# Editing a minibinder against ParE

The target is the plasmid stabilization system protein ParE from Methylophilus rhizosphaerae.

Target sequence: MQVIFTQGAIDDLSDLKQSLKPELWKTTKKELEDKLKFIEKNPLAQPVPLELQDINSDFRQGLTRYCRIIYEVVEDNIYIYLICNQARDLNAVFFRRMSQHKI

Starting binder sequence: VLDEEEVVEMIKKMIKEAVKELENAKDPDEADKAVLKVIKKIRKLAKKNGLKDELFREYKFELKALLIQAKRRIKEKKEAKQA

A model of the two together, with the target as the first chain:
Amino acid sequence: MQVIFTQGAIDDLSDLKQSLKPELWKTTKKELEDKLKFIEKNPLAQPVPLELQDINSDFRQGLTRYCRIIYEVVEDNIYIYLICNQARDLNAVFFRRMSQHKI
Amino acid sequence: VLDEEEVVEMIKKMIKEAVKELENAKDPDEADKAVLKVIKKIRKLAKKNGLKDELFREYKFELKALLIQAKRRIKEKKEAKQA
């Protein structure tokens, strides 16, 4: 299994780093790295997000104390699409992200 | 072979067209067809021009998110009409 970050997920990490105090970012980065290792070893063990369960979704989420990771398993690859604050409504995050891309 | 910027601009136009179709979709089948059509167009364009697979996957993810929102709007309209 190979973990692949989309550009959106890379941007999410940059945004988190800029918004968090250095000590909190260090802890957050560590927790994200540990969760990604768990996902790499157990890609299908994580649940489908509640916001997506109604609509036959291939997306799964991993949680840390501070963050939510949205990913998909495609063949031998794990695509990381989105990393956001855990408290955020996932539908609102999707809408805001699309508006920022002016699609 | 087009450069990446030109391909991205074409993809954004295709997604804008899908958004308009989703706004007008009256049932889940219409929404599904609109998104599937655009995903197929973007996949062909990406393969023809050698776009990175993760970029295609990101656009597909965004289109599926739009589909989910459209299906929820359709469900909400049907429930409000019955109330």

All structures and binding effects described here come from computation, not measurement.

## 1. Arg57Tyr and Phe61Asp

Together, Arg57Tyr and Phe61Asp are predicted to weaken binding. Both sit on binder helix 3, where Arg57 lies against target Val74, Tyr79 and Tyr81, and Phe61 nestles among target Phe59, Ile70, Tyr81 and Phe94. The variant cannot be placed reliably on the target. Burying a carboxylate among nonpolar groups is a likely cost, though neither edit is isolated. The starting design remains the incumbent.

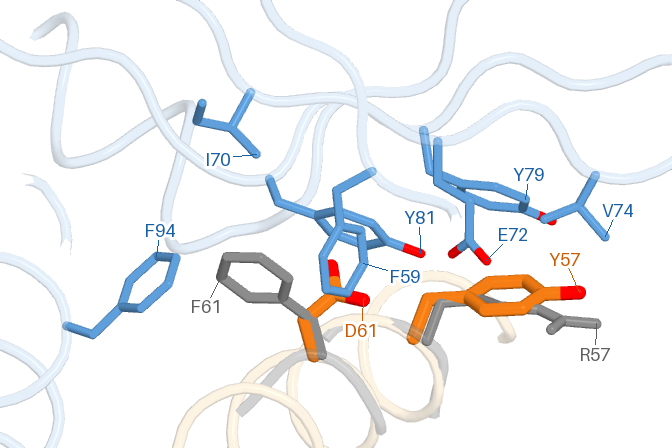
Phe61Asp and Arg57Tyr, overlaid on the earlier pose near target Phe59, Tyr79, Tyr81 and Phe94, with old side chains gray, new ones orange and target residues blue. The close-ups each come from a single predicted structure, whose polar contacts are dashed; a bond that most other predictions lack is treated as absent in the text.

## 2. Phe61Ile and Glu62Ile

The modeled complex suggests that Phe61Ile with Glu62Ile leaves binding about unchanged. Binder Ile61 keeps target Phe59 and Tyr81, and trades Ile70 and Phe94 for Leu82. Binder Ile62 gives up glutamate's contact with target Met98 and hydrogen bond to His101, resting against His101 and Ile103 instead. The new nonpolar contacts may offset the losses. The incumbent stays.

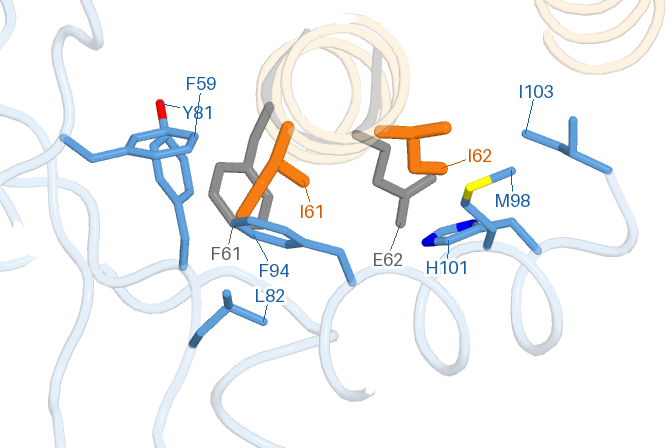
Phe61Ile and Glu62Ile beside target Phe59, Tyr81, Leu82, His101 and Ile103.

## 3. Glu58Tyr

After Glu58Tyr, the interface is plausibly as stable as before. On binder helix 3, Glu58 touches target Thr6, hydrogen-bonds to the backbone of Gln7 and Gly8, and forms a salt bridge with Arg97. Tyrosine lies against target Thr6, Gly8 and Arg97 and hydrogen-bonds to His101, so its broad ring and hydroxyl seem to compensate for the missing charge. The edit is not kept.

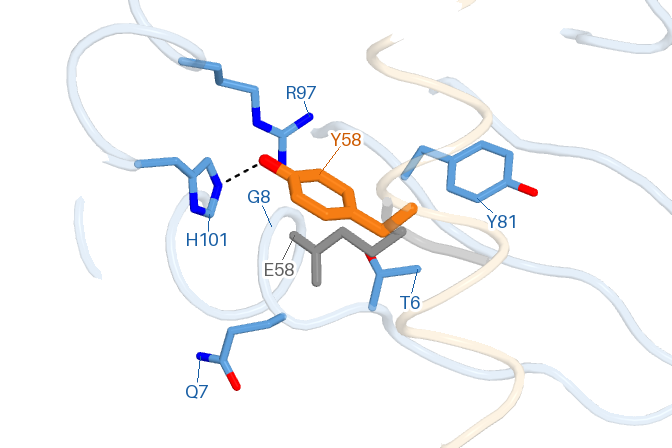
Glu58Tyr among target Thr6, Gly8, Arg97 and His101.

## 4. Gln69His

The binder bearing Gln69His is predicted to perform like the incumbent. This helix 3 position exchanges a hydrogen bond to the backbone of target Asn91 for contact with target Phe95, apparently an even trade. Gln69 stays.

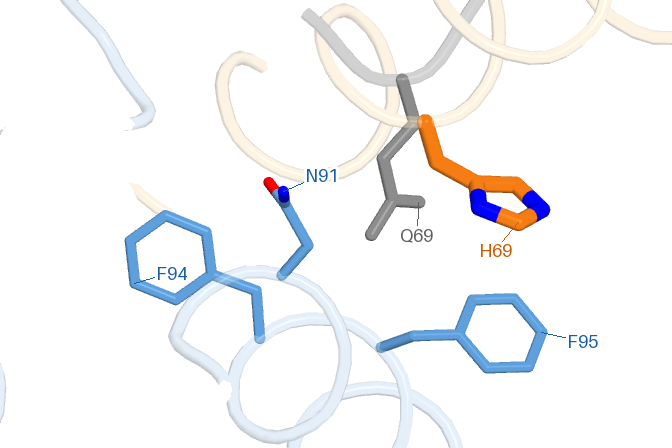
Gln69His near target Asn91 and Phe95.

## 5. Ile15Glu and Leu66Ile

Ile15Glu with Leu66Ile has no clear effect on predicted binding. On binder helix 1, glutamate touches target Ile103 as isoleucine did, and on helix 3, Ile66 preserves the contact with target Met98. Binder Gln69 also reaches target Phe95. These contacts appear tolerant of side-chain changes, and the incumbent stands.

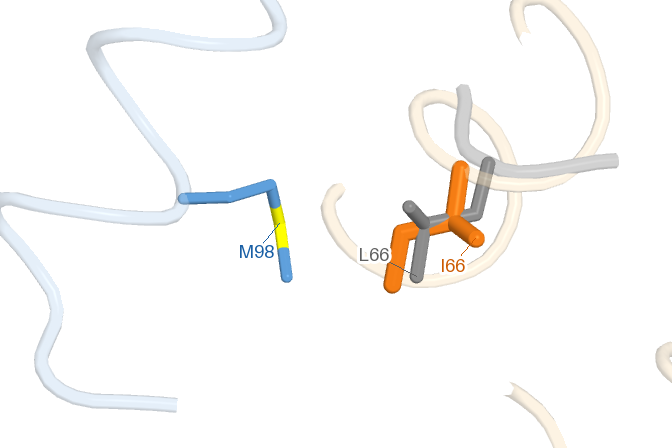
Leu66Ile next to target Met98.

## 6. Glu54Tyr and Arg57Lys

Modeling suggests that Glu54Tyr with Arg57Lys loosens binding. In the incumbent, these helix 3 residues cover the target's strands, with binder Glu54 against Ile4 and Tyr79 and binder Arg57 against Val74, Tyr79 and Tyr81. No dependable arrangement emerges for the variant. A bulky ring at 54 could crowd this surface, but its effect cannot be separated from the lysine's. Both edits are dropped.

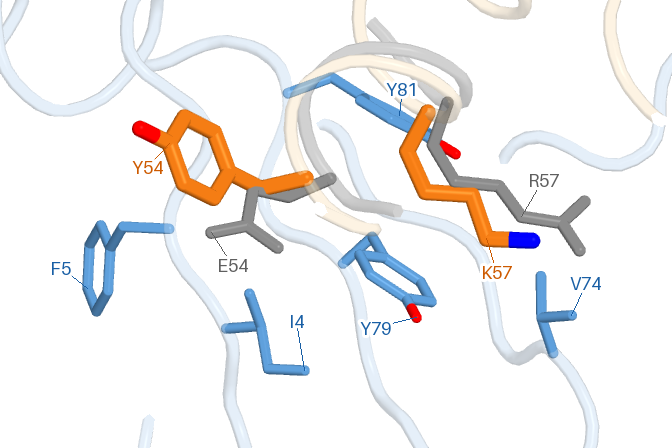
Arg57Lys and Glu54Tyr near target Ile4, Val74, Tyr79 and Tyr81.

## 7. Leu36Glu and Lys64Met

With Leu36Glu and Lys64Met, the interface is plausibly about as stable as the incumbent's. Position 36, on binder helix 2, has no lasting target contact in either form. On helix 3, Met64 loses lysine's salt bridge to target Asp58, keeps Phe59 and adds Ile55. Nonpolar contact may substitute for the charge pair. Neither edit is retained.

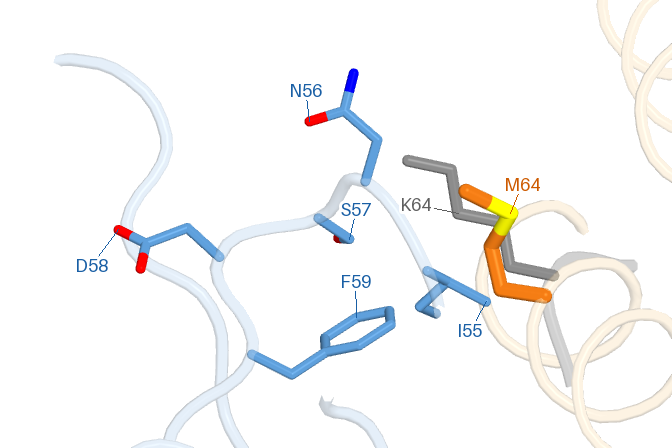
Lys64Met beside target Ile55, Asp58 and Phe59.

## 8. Phe61Leu

The binder bearing Phe61Leu underperforms the incumbent in the predictions. The phenyl ring's contacts with target Phe59, Ile70, Tyr81 and Phe94 give way to an uncertain binding arrangement. Leucine is also nonpolar, so shape probably matters here. Isoleucine was tolerated alongside Glu62Ile, however, so a ring is not an absolute requirement. Phe61 stays.

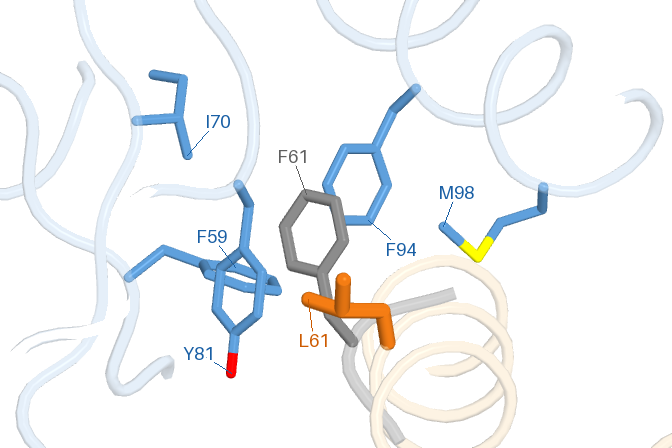
Phe61Leu among target Phe59, Ile70, Tyr81 and Phe94.

## 9. Phe61Leu and Lys71Leu

Phe61Leu with Lys71Leu weakens predicted binding. Binder Lys71, farther along helix 3, touches target Ile55, a reasonable partner for leucine, yet the variant has no well-defined position on the target. Phe61Leu alone could account for this, so little is learned about position 71. The incumbent is unchanged.

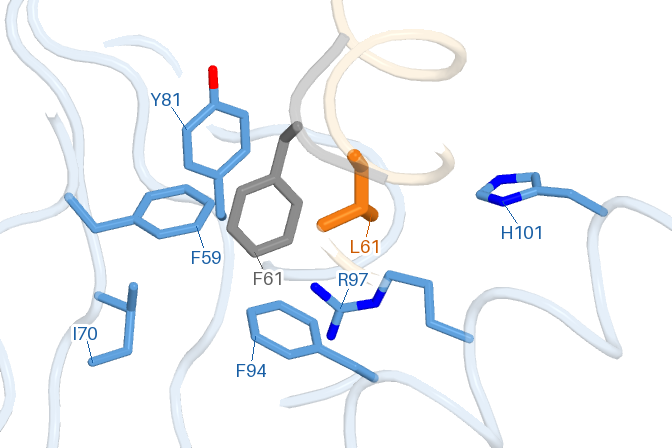
Phe61Leu near target Phe59, Ile70, Tyr81 and Phe94.

## 10. Phe61Leu and Glu62Trp

The model suggests that Phe61Leu with Glu62Trp binds less tightly than the incumbent. Tryptophan offers a large surface where binder Glu62 meets target Met98 and His101, but the placement is again too uncertain to assign contacts. It does not rescue Phe61Leu, and its own effect is unknown. The pair is discarded.

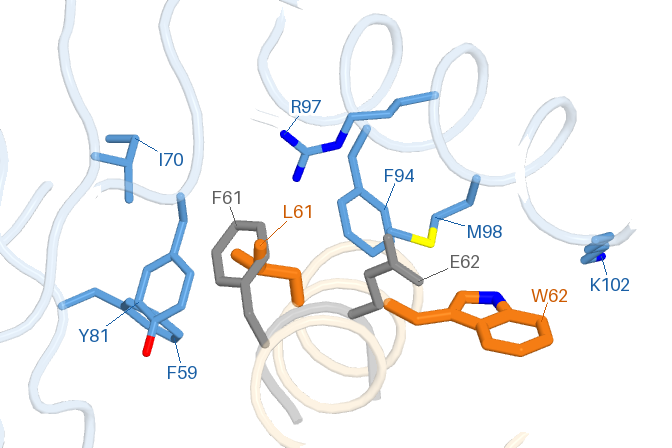
Phe61Leu and Glu62Trp near target Phe59, Tyr81, Phe94 and Met98.

## 11. Ala65Phe

After Ala65Phe, the interface is plausibly more stable. The alanine on binder helix 3 reaches only target Phe94, whereas phenylalanine also meets Leu52, Leu90 and Asn91. The ring likely fills a largely hydrophobic space that a methyl group leaves open. Binder Lys12 also engages target His101 and Ile103, while binder Gln69 loses its backbone hydrogen bond to target Asn91. This variant becomes the incumbent.

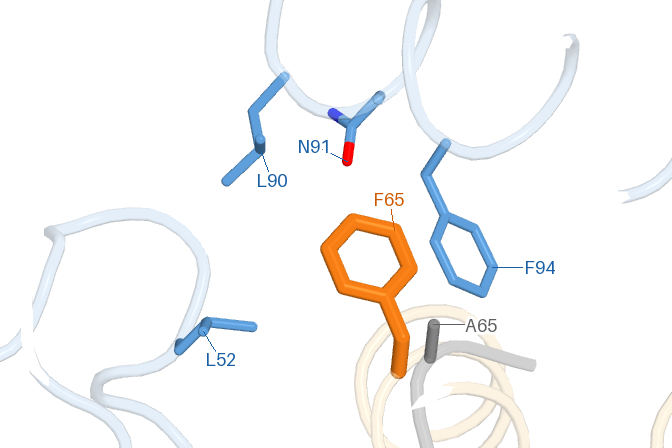
Ala65Phe among target Leu52, Leu90, Asn91 and Phe94.

## 12. Lys12Tyr and Lys16Asp

The binder bearing Lys12Tyr and Lys16Asp is expected to underperform the incumbent. These helix 1 lysines hold the target's C-terminal end, hydrogen-bonding to the backbone of His101 and Lys102, respectively, and lying against Ile103. Binder Tyr12 contacts only target His101, Asp16 disengages, and binder Ile15 loses target Ile103. Long, positive side chains may suit this chain end better. Both lysines stay.

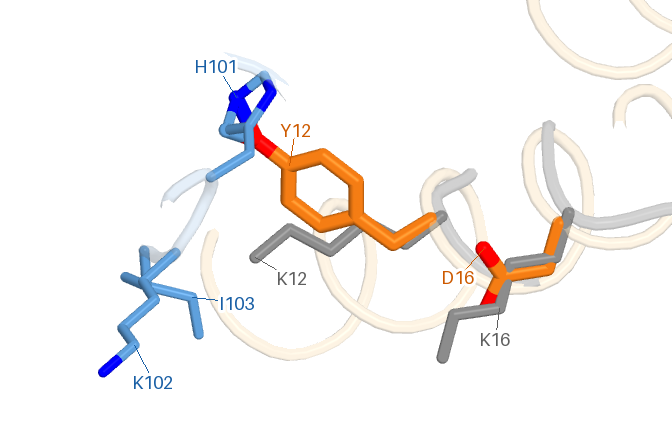
Lys12Tyr and Lys16Asp near target His101, Lys102 and Ile103.

## 13. Asp53Tyr

Asp53Tyr is predicted to weaken binding. Early in binder helix 3, Asp53 hydrogen-bonds to target Tyr79, while tyrosine finds no steady partner. Binder Glu54 also loses target Ile4, and binder Phe61 loses target Phe94. Despite new polar contacts elsewhere, removing the carboxylate seems to unsettle the helix's seating. The edit is rejected.

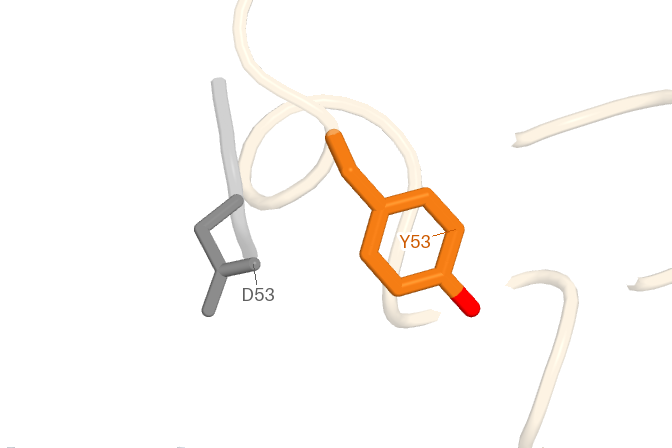
Asp53Tyr, with the old binder overlaid on the new pose and no target residue near enough to draw.

## 14. Arg57Leu and Ile68Val

The modeled complex suggests that Arg57Leu with Ile68Val loosens binding. Binder Leu57 keeps target Tyr79 but exchanges Val74 and Tyr81 for Thr6. Farther along helix 3, Val68 keeps target Ile55 and trades Leu52 for Phe59. Binder Asp53 loses its bond to target Tyr79, and binder Lys16 releases the target's tail. These losses may outweigh new salt bridges from binder Lys64 to target Asp58 and Glu72. The incumbent stays.

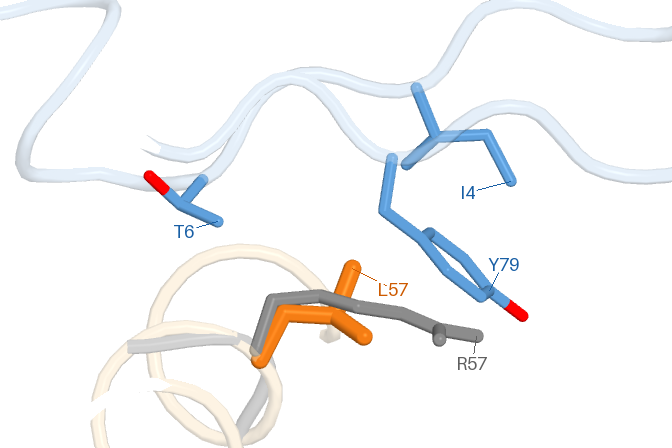
Arg57Leu near target Ile4, Thr6 and Tyr79, with the old binder overlaid on the new pose.

## 15. Asp53Glu and Glu58Gln

After Asp53Glu and Glu58Gln, the interface is plausibly as stable as before. Binder Glu53 still touches target Tyr79, though without the hydrogen bond. Binder Gln58 keeps target Thr6 and the Gly8 backbone bond, and adds a bond to the Gln7 backbone. An amide can serve backbone partners without a charge, which may explain the tolerance. Neither edit is carried forward.

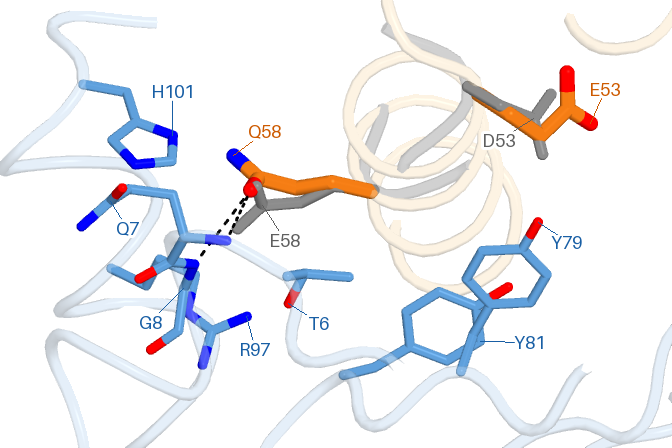
Glu58Gln and Asp53Glu beside target Thr6, Gln7, Gly8 and Tyr79.

## 16. Glu58Thr and Glu62His

The binder bearing Glu58Thr and Glu62His falls short of the incumbent in predicted binding. Binder Thr58 leaves target Thr6 and Gly8 and touches Ile103 instead. Binder His62 keeps target Phe94 and Met98 but lacks the hydrogen bond to His101, and helix 1 loses contacts with the target's tail. Threonine may be too short to reach what glutamate, glutamine and tyrosine can, though either edit could be responsible. Both are dropped.

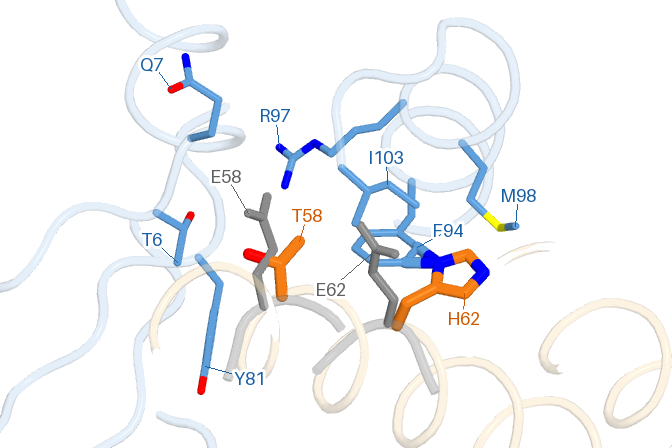
Glu58Thr and Glu62His near target Thr6, Phe94, Met98 and Ile103.

## 17. Arg57Phe and Lys64Ile

Arg57Phe with Lys64Ile lowers predicted affinity. Binder Phe57 keeps target Val74, Tyr79 and Tyr81, and binder Ile64 keeps target Ile55 and Phe59, so the direct contacts do not explain the result. Losses elsewhere may contribute, including the hydrogen bond from binder Asp53 to target Tyr79. The incumbent is retained.

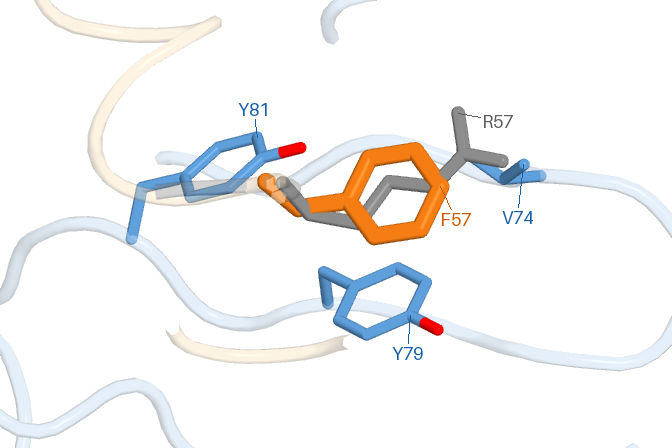
Arg57Phe against target Val74, Tyr79 and Tyr81.

## 18. Asp32Glu and Arg57Gln

Modeling suggests that Asp32Glu with Arg57Gln tightens binding by a large margin. On binder helix 2, Asp32 has no steady partner, but the longer glutamate hydrogen-bonds to target Asn56. Binder Gln57 keeps target Val74 and Tyr79 and lets go of Tyr81. Binder Ile68 moves from target Ile55 to Asp54 and Phe59, and binder Lys71 replaces Arg72 in a salt bridge with target Asp54.

The added reach at 32 and a smaller, neutral polar group at 57 may let the binder seat better, but neither edit can be credited alone. Both enter the new incumbent.

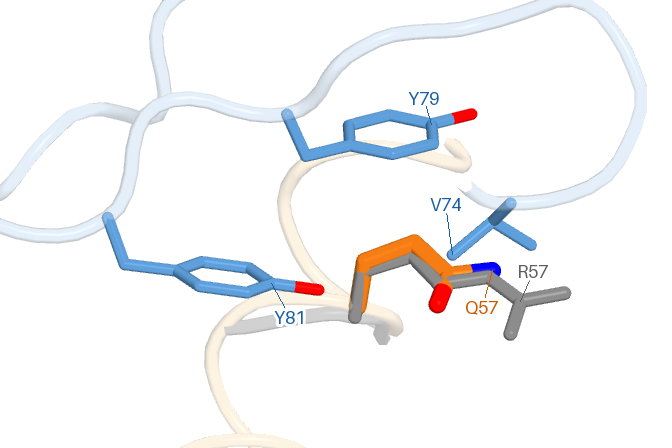
Arg57Gln near target Val74, Tyr79 and Tyr81.

## 19. Glu54Ser and Lys60Arg

After Glu54Ser and Lys60Arg, the interface is plausibly more stable. On binder helix 3, Ser54 only grazes target Ile4, Phe5, Thr6 and Tyr79, where glutamate lay against Ile4 and Tyr79. Binder Arg60 forms a salt bridge with target Glu72, which lysine merely approached, and binder Phe61 regains target Phe94.

Arginine's reach and broad charged group offer a likely explanation, although serine could also relieve crowding. The predicted gain comes despite binder Glu32 now lying near the like-charged target Asp54. Both edits are kept.

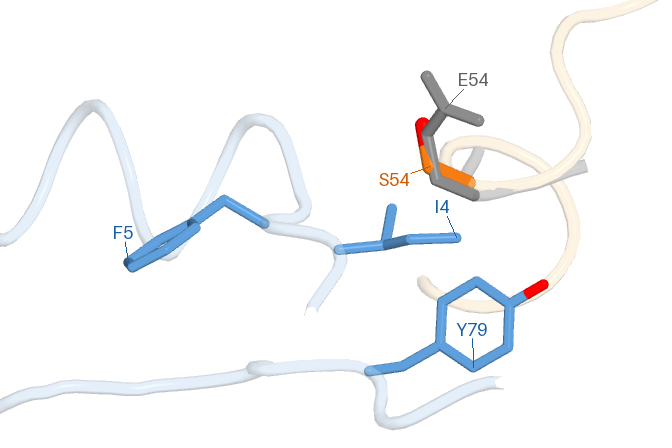
Glu54Ser near target Ile4, Phe5 and Tyr79.

## The resulting design

The best design overall carries Asp32Glu, Glu54Ser, Arg57Gln, Lys60Arg and Ala65Phe. It is predicted to bind far better than the starting design, with a confidently modeled interface.

Final binder sequence: VLDEEEVVEMIKKMIKEAVKELENAKDPDEAEKAVLKVIKKIRKLAKKNGLKDSLFQEYRFELKFLLIQAKRRIKEKKEAKQA

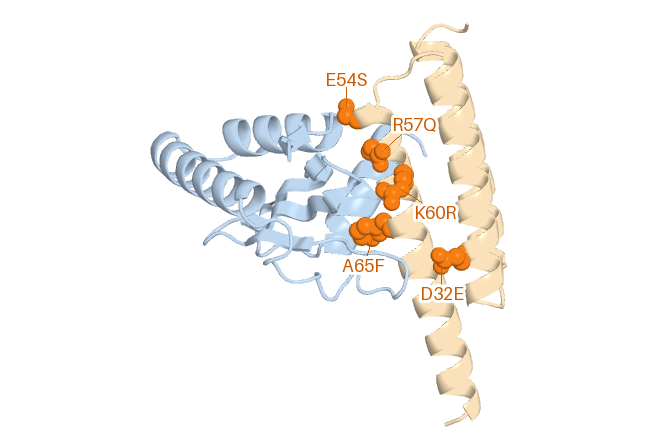
The whole final complex, with the target pale blue, the binder pale orange and side chains that differ from the start as orange spheres.

## What ParE wants from a binder

The predictions favor a hydrophobic center on binder helix 3. Phe61 fits among target Phe59, Ile70, Tyr81 and Phe94, while Phe65 fills the space by target Leu52, Leu90, Asn91 and Phe94. Binder Leu66 and Ile68 extend this patch. The enlargement at 65 is the one gain traced to a single edit.

Around that center, the models favor polar side chains with suitable reach. Binder Asp53 bonds to target Tyr79, a long residue at binder 58 reaches target Thr6 and Gly8, and binder Lys71 pairs with target Asp54. Binder Glu32, which bonds to target Asn56, is favored together with Gln57. Binder Arg60, which pairs with target Glu72, is favored together with a small Ser54. On helix 1, Lys12 and Lys16 hold the target's C-terminal end. Binder positions 15, 36, 64, 66 and 69 each accept at least one substitution with little predicted change.

The clearest substitutions to avoid are leucine at binder 61 and tyrosine at 53, each unfavorable alone in the models. Evidence from paired edits also argues, less firmly, against a charge at 61, a bulky ring at 54, a short side chain at 58, aromatic or purely hydrophobic residues at 57, and replacing both Lys12 and Lys16.